Biochemist: Our target is Caprin-2 from Crassostrea gigas, and the starting design is a 65-residue minibinder.

Target: MDHDLPTPSPDHTLVFDVSPTDTNNHYNKFTGIFTAPHSGTYVFTWTSYCVSGGFTYLQAVVNDIVLDSSYCNAAGAQYHRSITGTVAANINQSDAVFIRTHPTGINQGEVVSSDNHRTTFAGWLLF

Starting design: SNFFRMYRQNNGGDDGEEEEIELMIRELRRMLRAMEELLEQLPEKYDEIQSSIDEIEEMIEELQQ

How does the binder sit?

Structural biologist: Every structure and outcome here is a computed prediction, with nothing measured. The binder has a short strand and two helices. Its strand rests Phe4 against target Phe34, Phe44 and Phe121. Its first helix crosses target Arg118, Thr45 and Val43, and both helices gather around target Trp124.

Biochemist: With Ser52Gln in the binder, is predicted binding tightened or loosened?

Structural biologist: Loosened, by the look of it. Binder Ser52, in the second helix, nestles against target Trp124 and hydrogen-bonds to it. The mutant cannot be placed reliably, so its contacts offer no explanation. The starting design stays.

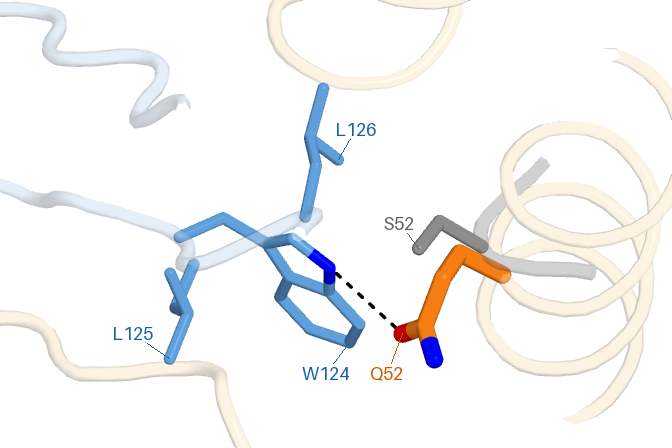
Ser52Gln is shown near target Trp124 and Leu126, with the old side chain gray, the new one orange and target residues blue. Here and below, any dashes link polar atoms that lie close in one sampled model; a bond that most other predictions lack is treated as absent in the text.

Biochemist: True or false: Asp15Pro would boost predicted affinity.

Structural biologist: True, it goes up. In the binder's loop, Asp15 sits near another negative charge, target Asp115. Proline instead leans on target Arg118, and removing the repulsion probably helps. This becomes the best design so far, on which the next mutant builds.

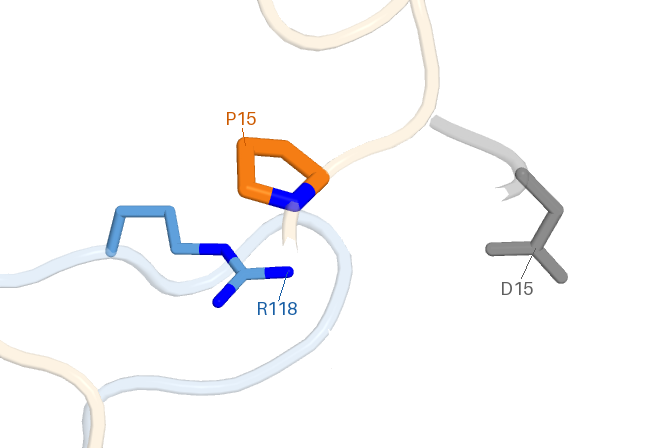
Asp15Pro is shown beside target Arg118, with the old binder laid onto the new pose.

Biochemist: Gain, loss or no change from Ala34Val?

Structural biologist: A large predicted gain. Alanine, in the first helix, only grazes target Val43 and Thr86, while valine settles against both, plausibly filling spare room. Binder Leu28 also meets target Trp124. The valine is kept.

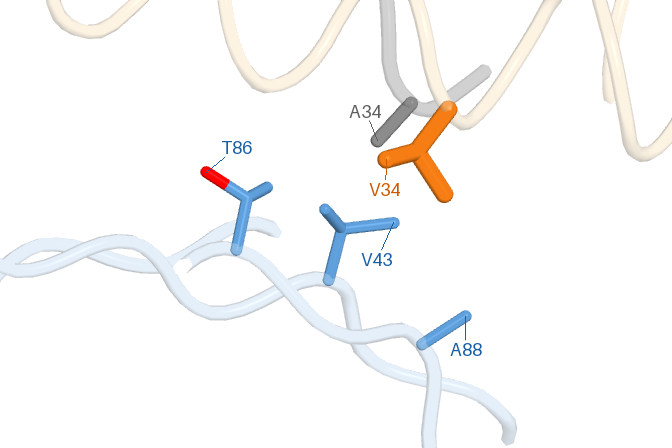
Ala34Val is shown with target Val43, Thr86 and Ala88.

Biochemist: Does Met6Val tighten or loosen modelled binding?

Structural biologist: It loosens it greatly, so methionine stays. Both residues, on the binder's strand, touch target Phe16, Ser19, Tyr27 and Phe121, leaving no clear local explanation. Next door, binder Arg5 loses contact with target Pro20 and Thr21, which may contribute.

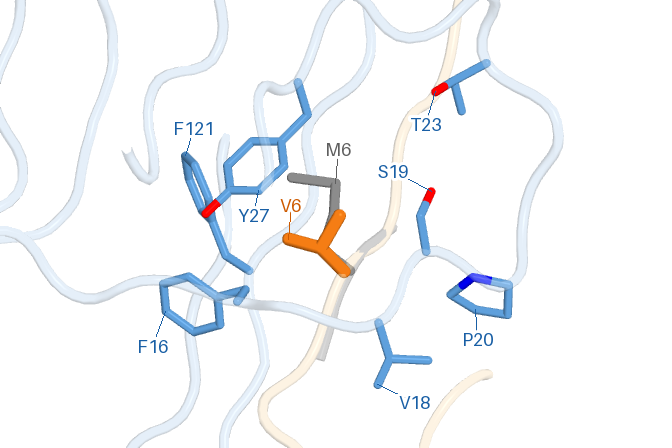
Met6Val is shown among target Phe16, Ser19, Tyr27 and Phe121.

Biochemist: True or false: Asn2Val + Arg8Tyr + Met35Val + Ile56Tyr would raise affinity.

Structural biologist: False; predicted affinity falls sharply, and the set is dropped. Beforehand, binder Asn2 and Arg8 hydrogen-bond to the backbone of target Leu125 and Val15 respectively, while binder Met35 and Ile56 touch target Trp124. No trustworthy pose emerges afterward, and no single mutation can be blamed.

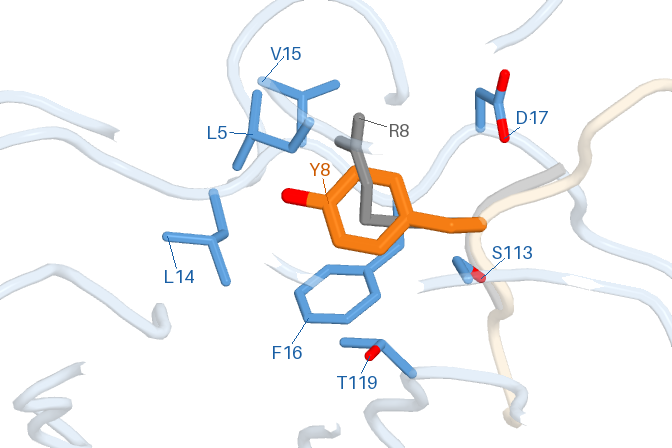
Arg8Tyr is shown near target Val15, Phe16 and Thr119.

Biochemist: Gain, loss or no change from Arg8Ala?

Structural biologist: No real change is predicted. This loop position gives up its side-chain contacts, including those with target Val15 and Phe16, but keeps backbone hydrogen bonds to target Ser113 and Thr119. Those may be what matters. The mutation is not adopted.

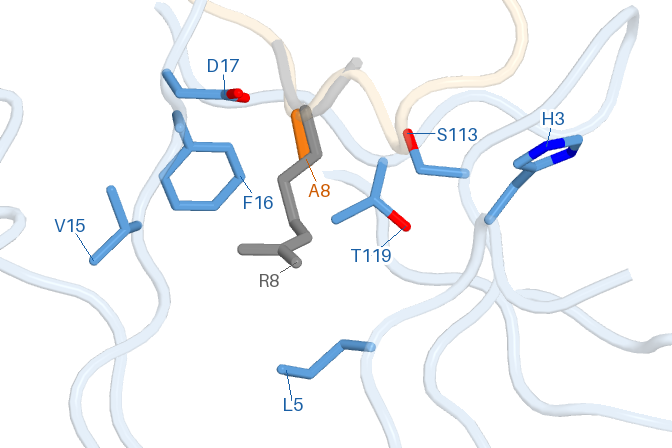
Arg8Ala is shown with target Val15, Phe16, Ser113 and Thr119.

Biochemist: With Arg8Ala + Leu23Met + Ser52Gln + Ile56Ala, is binding tightened or loosened?

Structural biologist: Tightened, the prediction says, and all four carry forward. Binder Ala8 keeps the backbone bonds, and Met23 lies against target Arg118 as leucine does. Binder Gln52 preserves the hydrogen bond to target Trp124 and also reaches target Leu126, while the smaller binder Ala56 still touches that tryptophan. Since Ser52Gln alone hurts the starting design, perhaps the alanine makes room for glutamine, but no mutant isolates that.

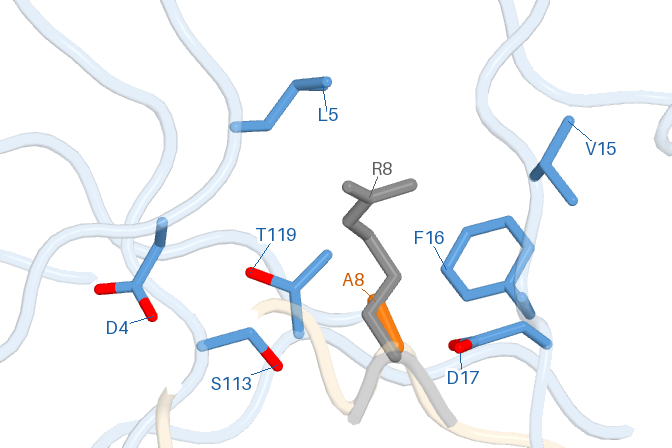
Arg8Ala is shown near target Phe16, Ser113 and Thr119.

Biochemist: True or false: Arg5Phe + Ala8Arg + Asp14Gly + Val34Ala would boost affinity.

Structural biologist: False; computed affinity stays about level, so none is kept. Binder Phe5 trades packing against target Thr21 for Thr120, and binder Arg8 regains its bond to target Val15. Loop position 14 only brushes target Arg118 either way. Binder Ala34 loses target Thr86 and Ala88, so gains and losses may cancel.

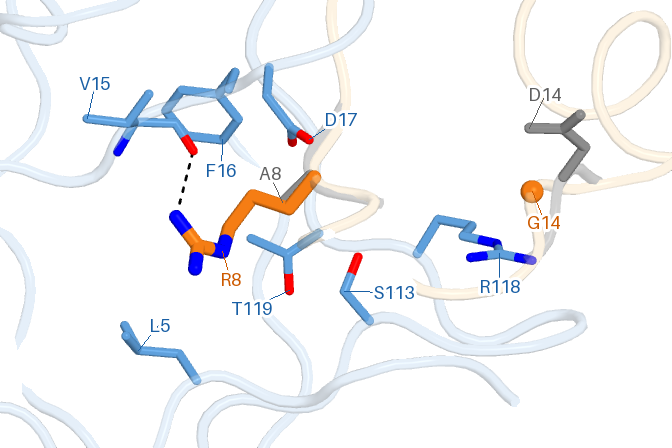
Ala8Arg and Asp14Gly are shown with target Val15, Phe16 and Arg118.

Biochemist: Gain, loss or no change from Met6Asp?

Structural biologist: A large predicted loss, and it is discarded. Methionine lies among target Phe16, Tyr27 and Phe121, whereas aspartate finds no lasting contact. The pose shifts, and binder Asn2 lets go of target Leu125. Burying a charge among aromatic rings is probably too costly.

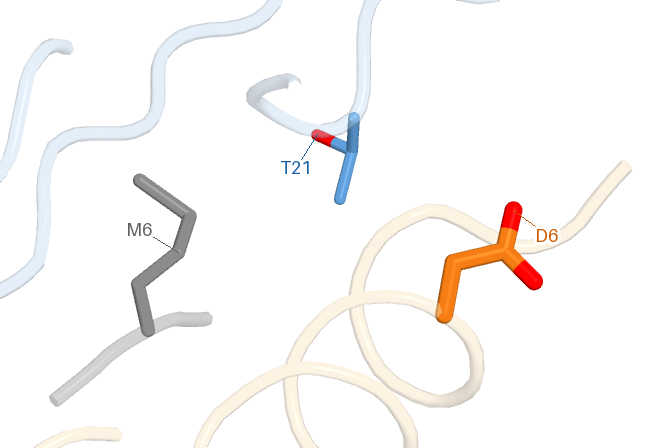
Met6Asp is shown near target Thr21, with the old binder laid onto the new pose.

Biochemist: Does Arg5Phe + Met6Val + Asn10Gly + Arg30Asn tighten or loosen binding?

Structural biologist: It tightens predicted binding, giving a new best design so far. Binder Phe5 covers target Pro20, Thr120 and Ala122, and binder Val6 adds target Val18 to methionine's partners. Binder Gly10 largely withdraws from target Asp4 and Leu5, and binder Asn30 lacks arginine's hydrogen bonds to target Thr45 and Thr47. Valine and phenylalanine both suit strands, but Met6Val alone hurts an earlier design, so context seems to matter and the credit belongs to the set.

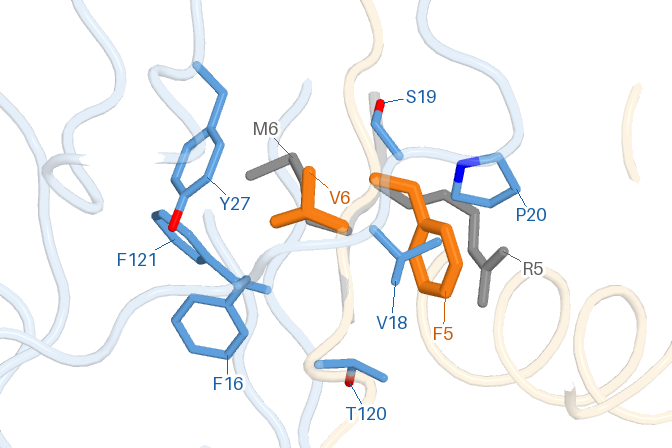
Met6Val and Arg5Phe are shown with target Phe16, Val18, Pro20 and Phe121.

Biochemist: True or false: Asn11Asp would improve affinity.

Structural biologist: False; modelled affinity hardly moves. The loop keeps its backbone bond to target Ser113. Aspartate adds contact with target His3 and Asp4, but the latter's like charge may offset that. Asparagine stays.

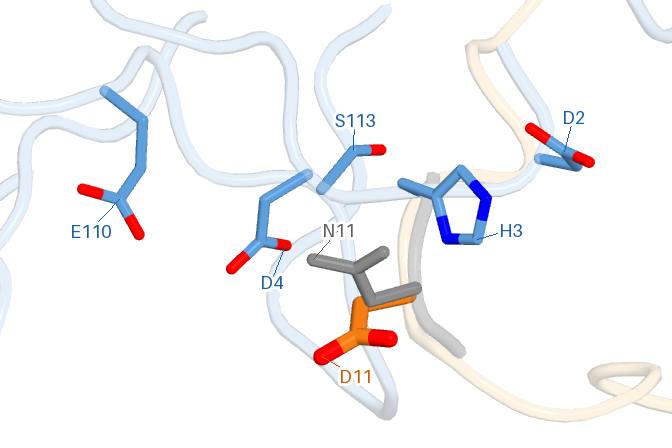
Asn11Asp is shown near target His3, Asp4 and Ser113.

Biochemist: Gain, loss or no change from Tyr7Gly?

Structural biologist: A large loss in predicted binding. On the binder's strand, tyrosine spreads over target Val18, Pro20, Arg118 and Thr120. Glycine retains only the backbone bonds to target Asp17 and Val18. Lost packing and a floppier strand are the likely costs, and tyrosine remains.

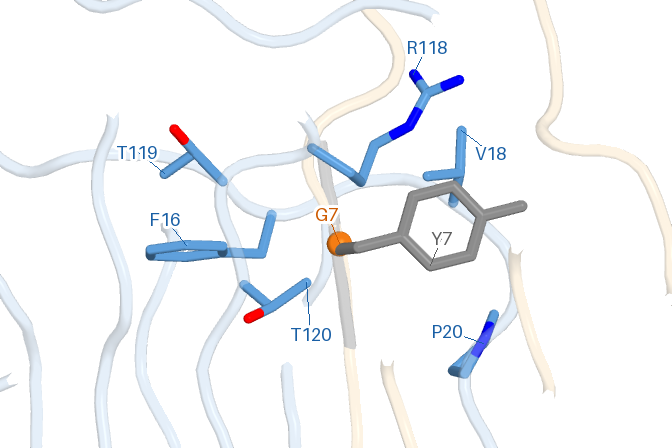
Tyr7Gly is shown with target Val18, Pro20, Arg118 and Thr120.

Biochemist: With Phe5Asn + Tyr7Arg + Pro15Asn + Gln52Leu, is binding tightened or loosened?

Structural biologist: Loosened, going by the prediction, so these are left behind. Binder Asn5 loses target Thr120, and binder Arg7 no longer packs against target Val18. Binder Asn15 gains a hydrogen bond to target Arg118, while binder Leu52 swaps its bond to target Trp124 for packing. Losing the strand's two rings could be responsible, but the effects are not separated.

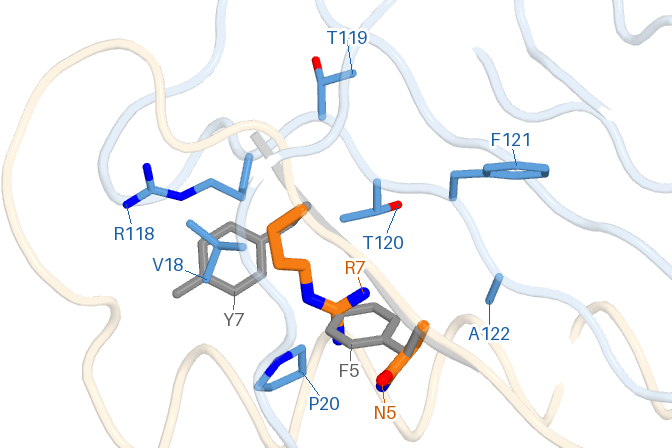
Tyr7Arg and Phe5Asn are shown with target Val18, Pro20 and Thr120.

Biochemist: True or false: Gln9Gly would boost affinity.

Structural biologist: False; expected affinity stays level. This loop residue bonds to target Asp17 and Arg118 through its backbone, as does glycine, so the side chain seems dispensable. The best design so far keeps glutamine.

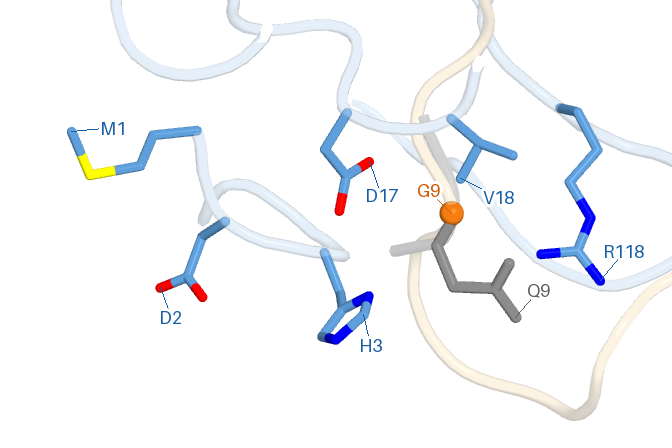
Gln9Gly is shown near target Asp17, Val18 and Arg118.

Biochemist: Gain, loss or no change from Asp47Glu?

Structural biologist: Essentially no predicted change. Neither residue makes persistent contact with the target from this spot on the second helix, and the charge is the same. Aspartate stays.

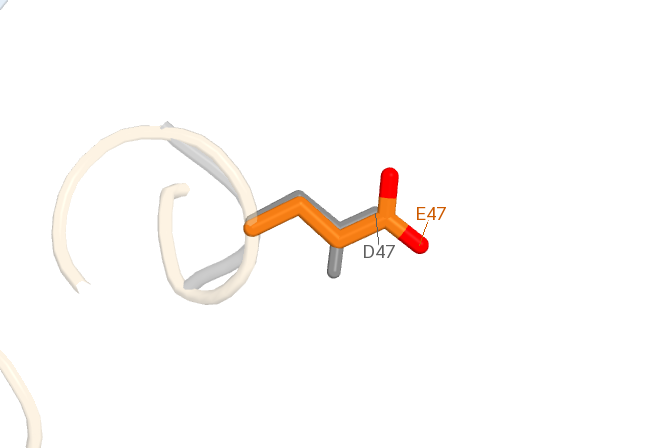
Asp47Glu is shown with no target residue close enough to draw.

Biochemist: Does Phe5Leu + Val6Met + Asn30Arg + Ala56Ile tighten or loosen binding?

Structural biologist: It loosens computed binding, and is not retained. Binder Leu5 loses target Ala122, and binder Met6 keeps its backbone bond to target Phe121 without packing against it. Binder Arg30 touches target Thr45 and Thr84 but recovers no hydrogen bonds, while binder Ile56 still meets target Trp124. A poorer fit along the strand is one possible reason.

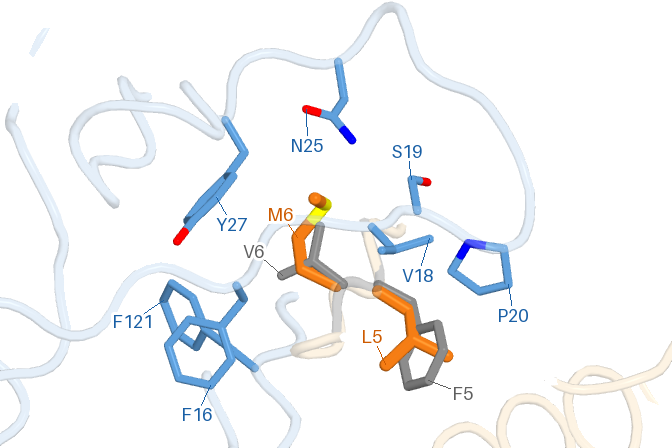
Val6Met and Phe5Leu are shown with target Phe16, Pro20, Tyr27 and Phe121.

Biochemist: True or false: Ala8Arg would raise affinity.

Structural biologist: False; predicted affinity is about the same. Arginine reaches target Leu5, Phe16 and Thr119 and bonds to the backbone of target Val15. Immobilizing a long side chain may cost what those contacts earn. Alanine stays.

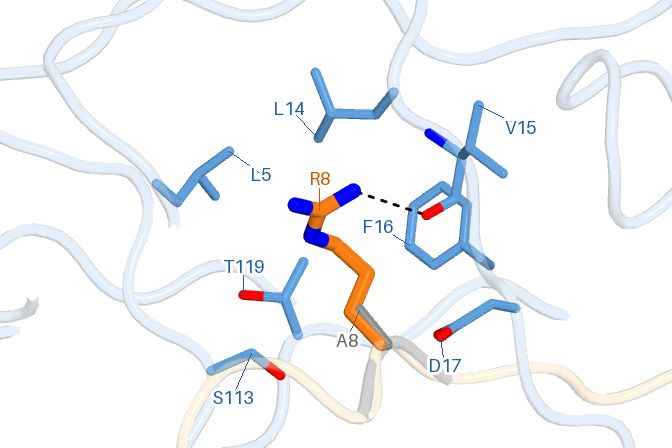
Ala8Arg is shown near target Leu5, Val15, Phe16 and Thr119.

Biochemist: Gain, loss or no change from Asn11His?

Structural biologist: No appreciable change is predicted. Histidine keeps the backbone bond to target Ser113 and adds a hydrogen bond to target Asp4, possibly worth little where water competes. It is not carried forward.

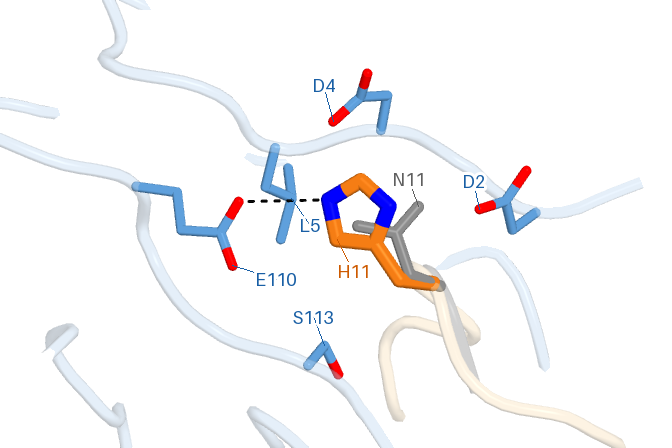
Asn11His is shown with target Asp4 and Ser113.

Biochemist: Which design is best overall?

Structural biologist: The one carrying Arg5Phe + Met6Val + Arg8Ala + Asn10Gly + Asp15Pro + Leu23Met + Arg30Asn + Ala34Val + Ser52Gln + Ile56Ala. It is predicted to bind far better than the start, with a confidently modelled interface.

Final design: SNFFFVYAQGNGGDPGEEEEIEMMIRELRNMLRVMEELLEQLPEKYDEIQSQIDEAEEMIEELQQ

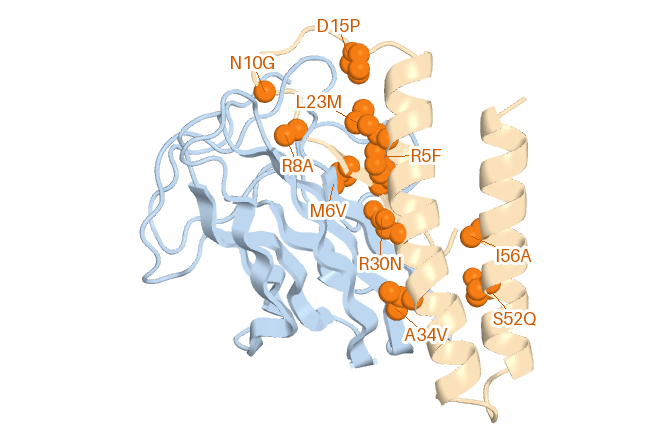
The whole final complex is shown with the target pale blue, the binder pale orange and side chains that differ from the start as orange spheres.

Biochemist: So what does this target want from a binder?

Structural biologist: The predictions favor a strand whose backbone pairs with target Asp17, Val18, Phe121 and Gly123, with aromatic side chains at binder positions 4 and 7, and probably 5. Binder position 6 needs a hydrophobic residue, methionine or valine depending on context. In the binder's loop, positions 8, 9 and 11 seem to work mainly through their backbones, while proline beats aspartate at 15, near target Asp115.

On the helices, they favor valine at binder position 34, against target Val43 and Thr86. Binder Leu28, Met31, Met35 and Met59 give target Trp124 nonpolar surroundings, and binder Gln52 hydrogen-bonds to it, though that glutamine is favored only alongside other mutations. The predictions argue against putting a charge at binder position 6, stripping the ring from position 7, or assuming that an extra contact means tighter binding.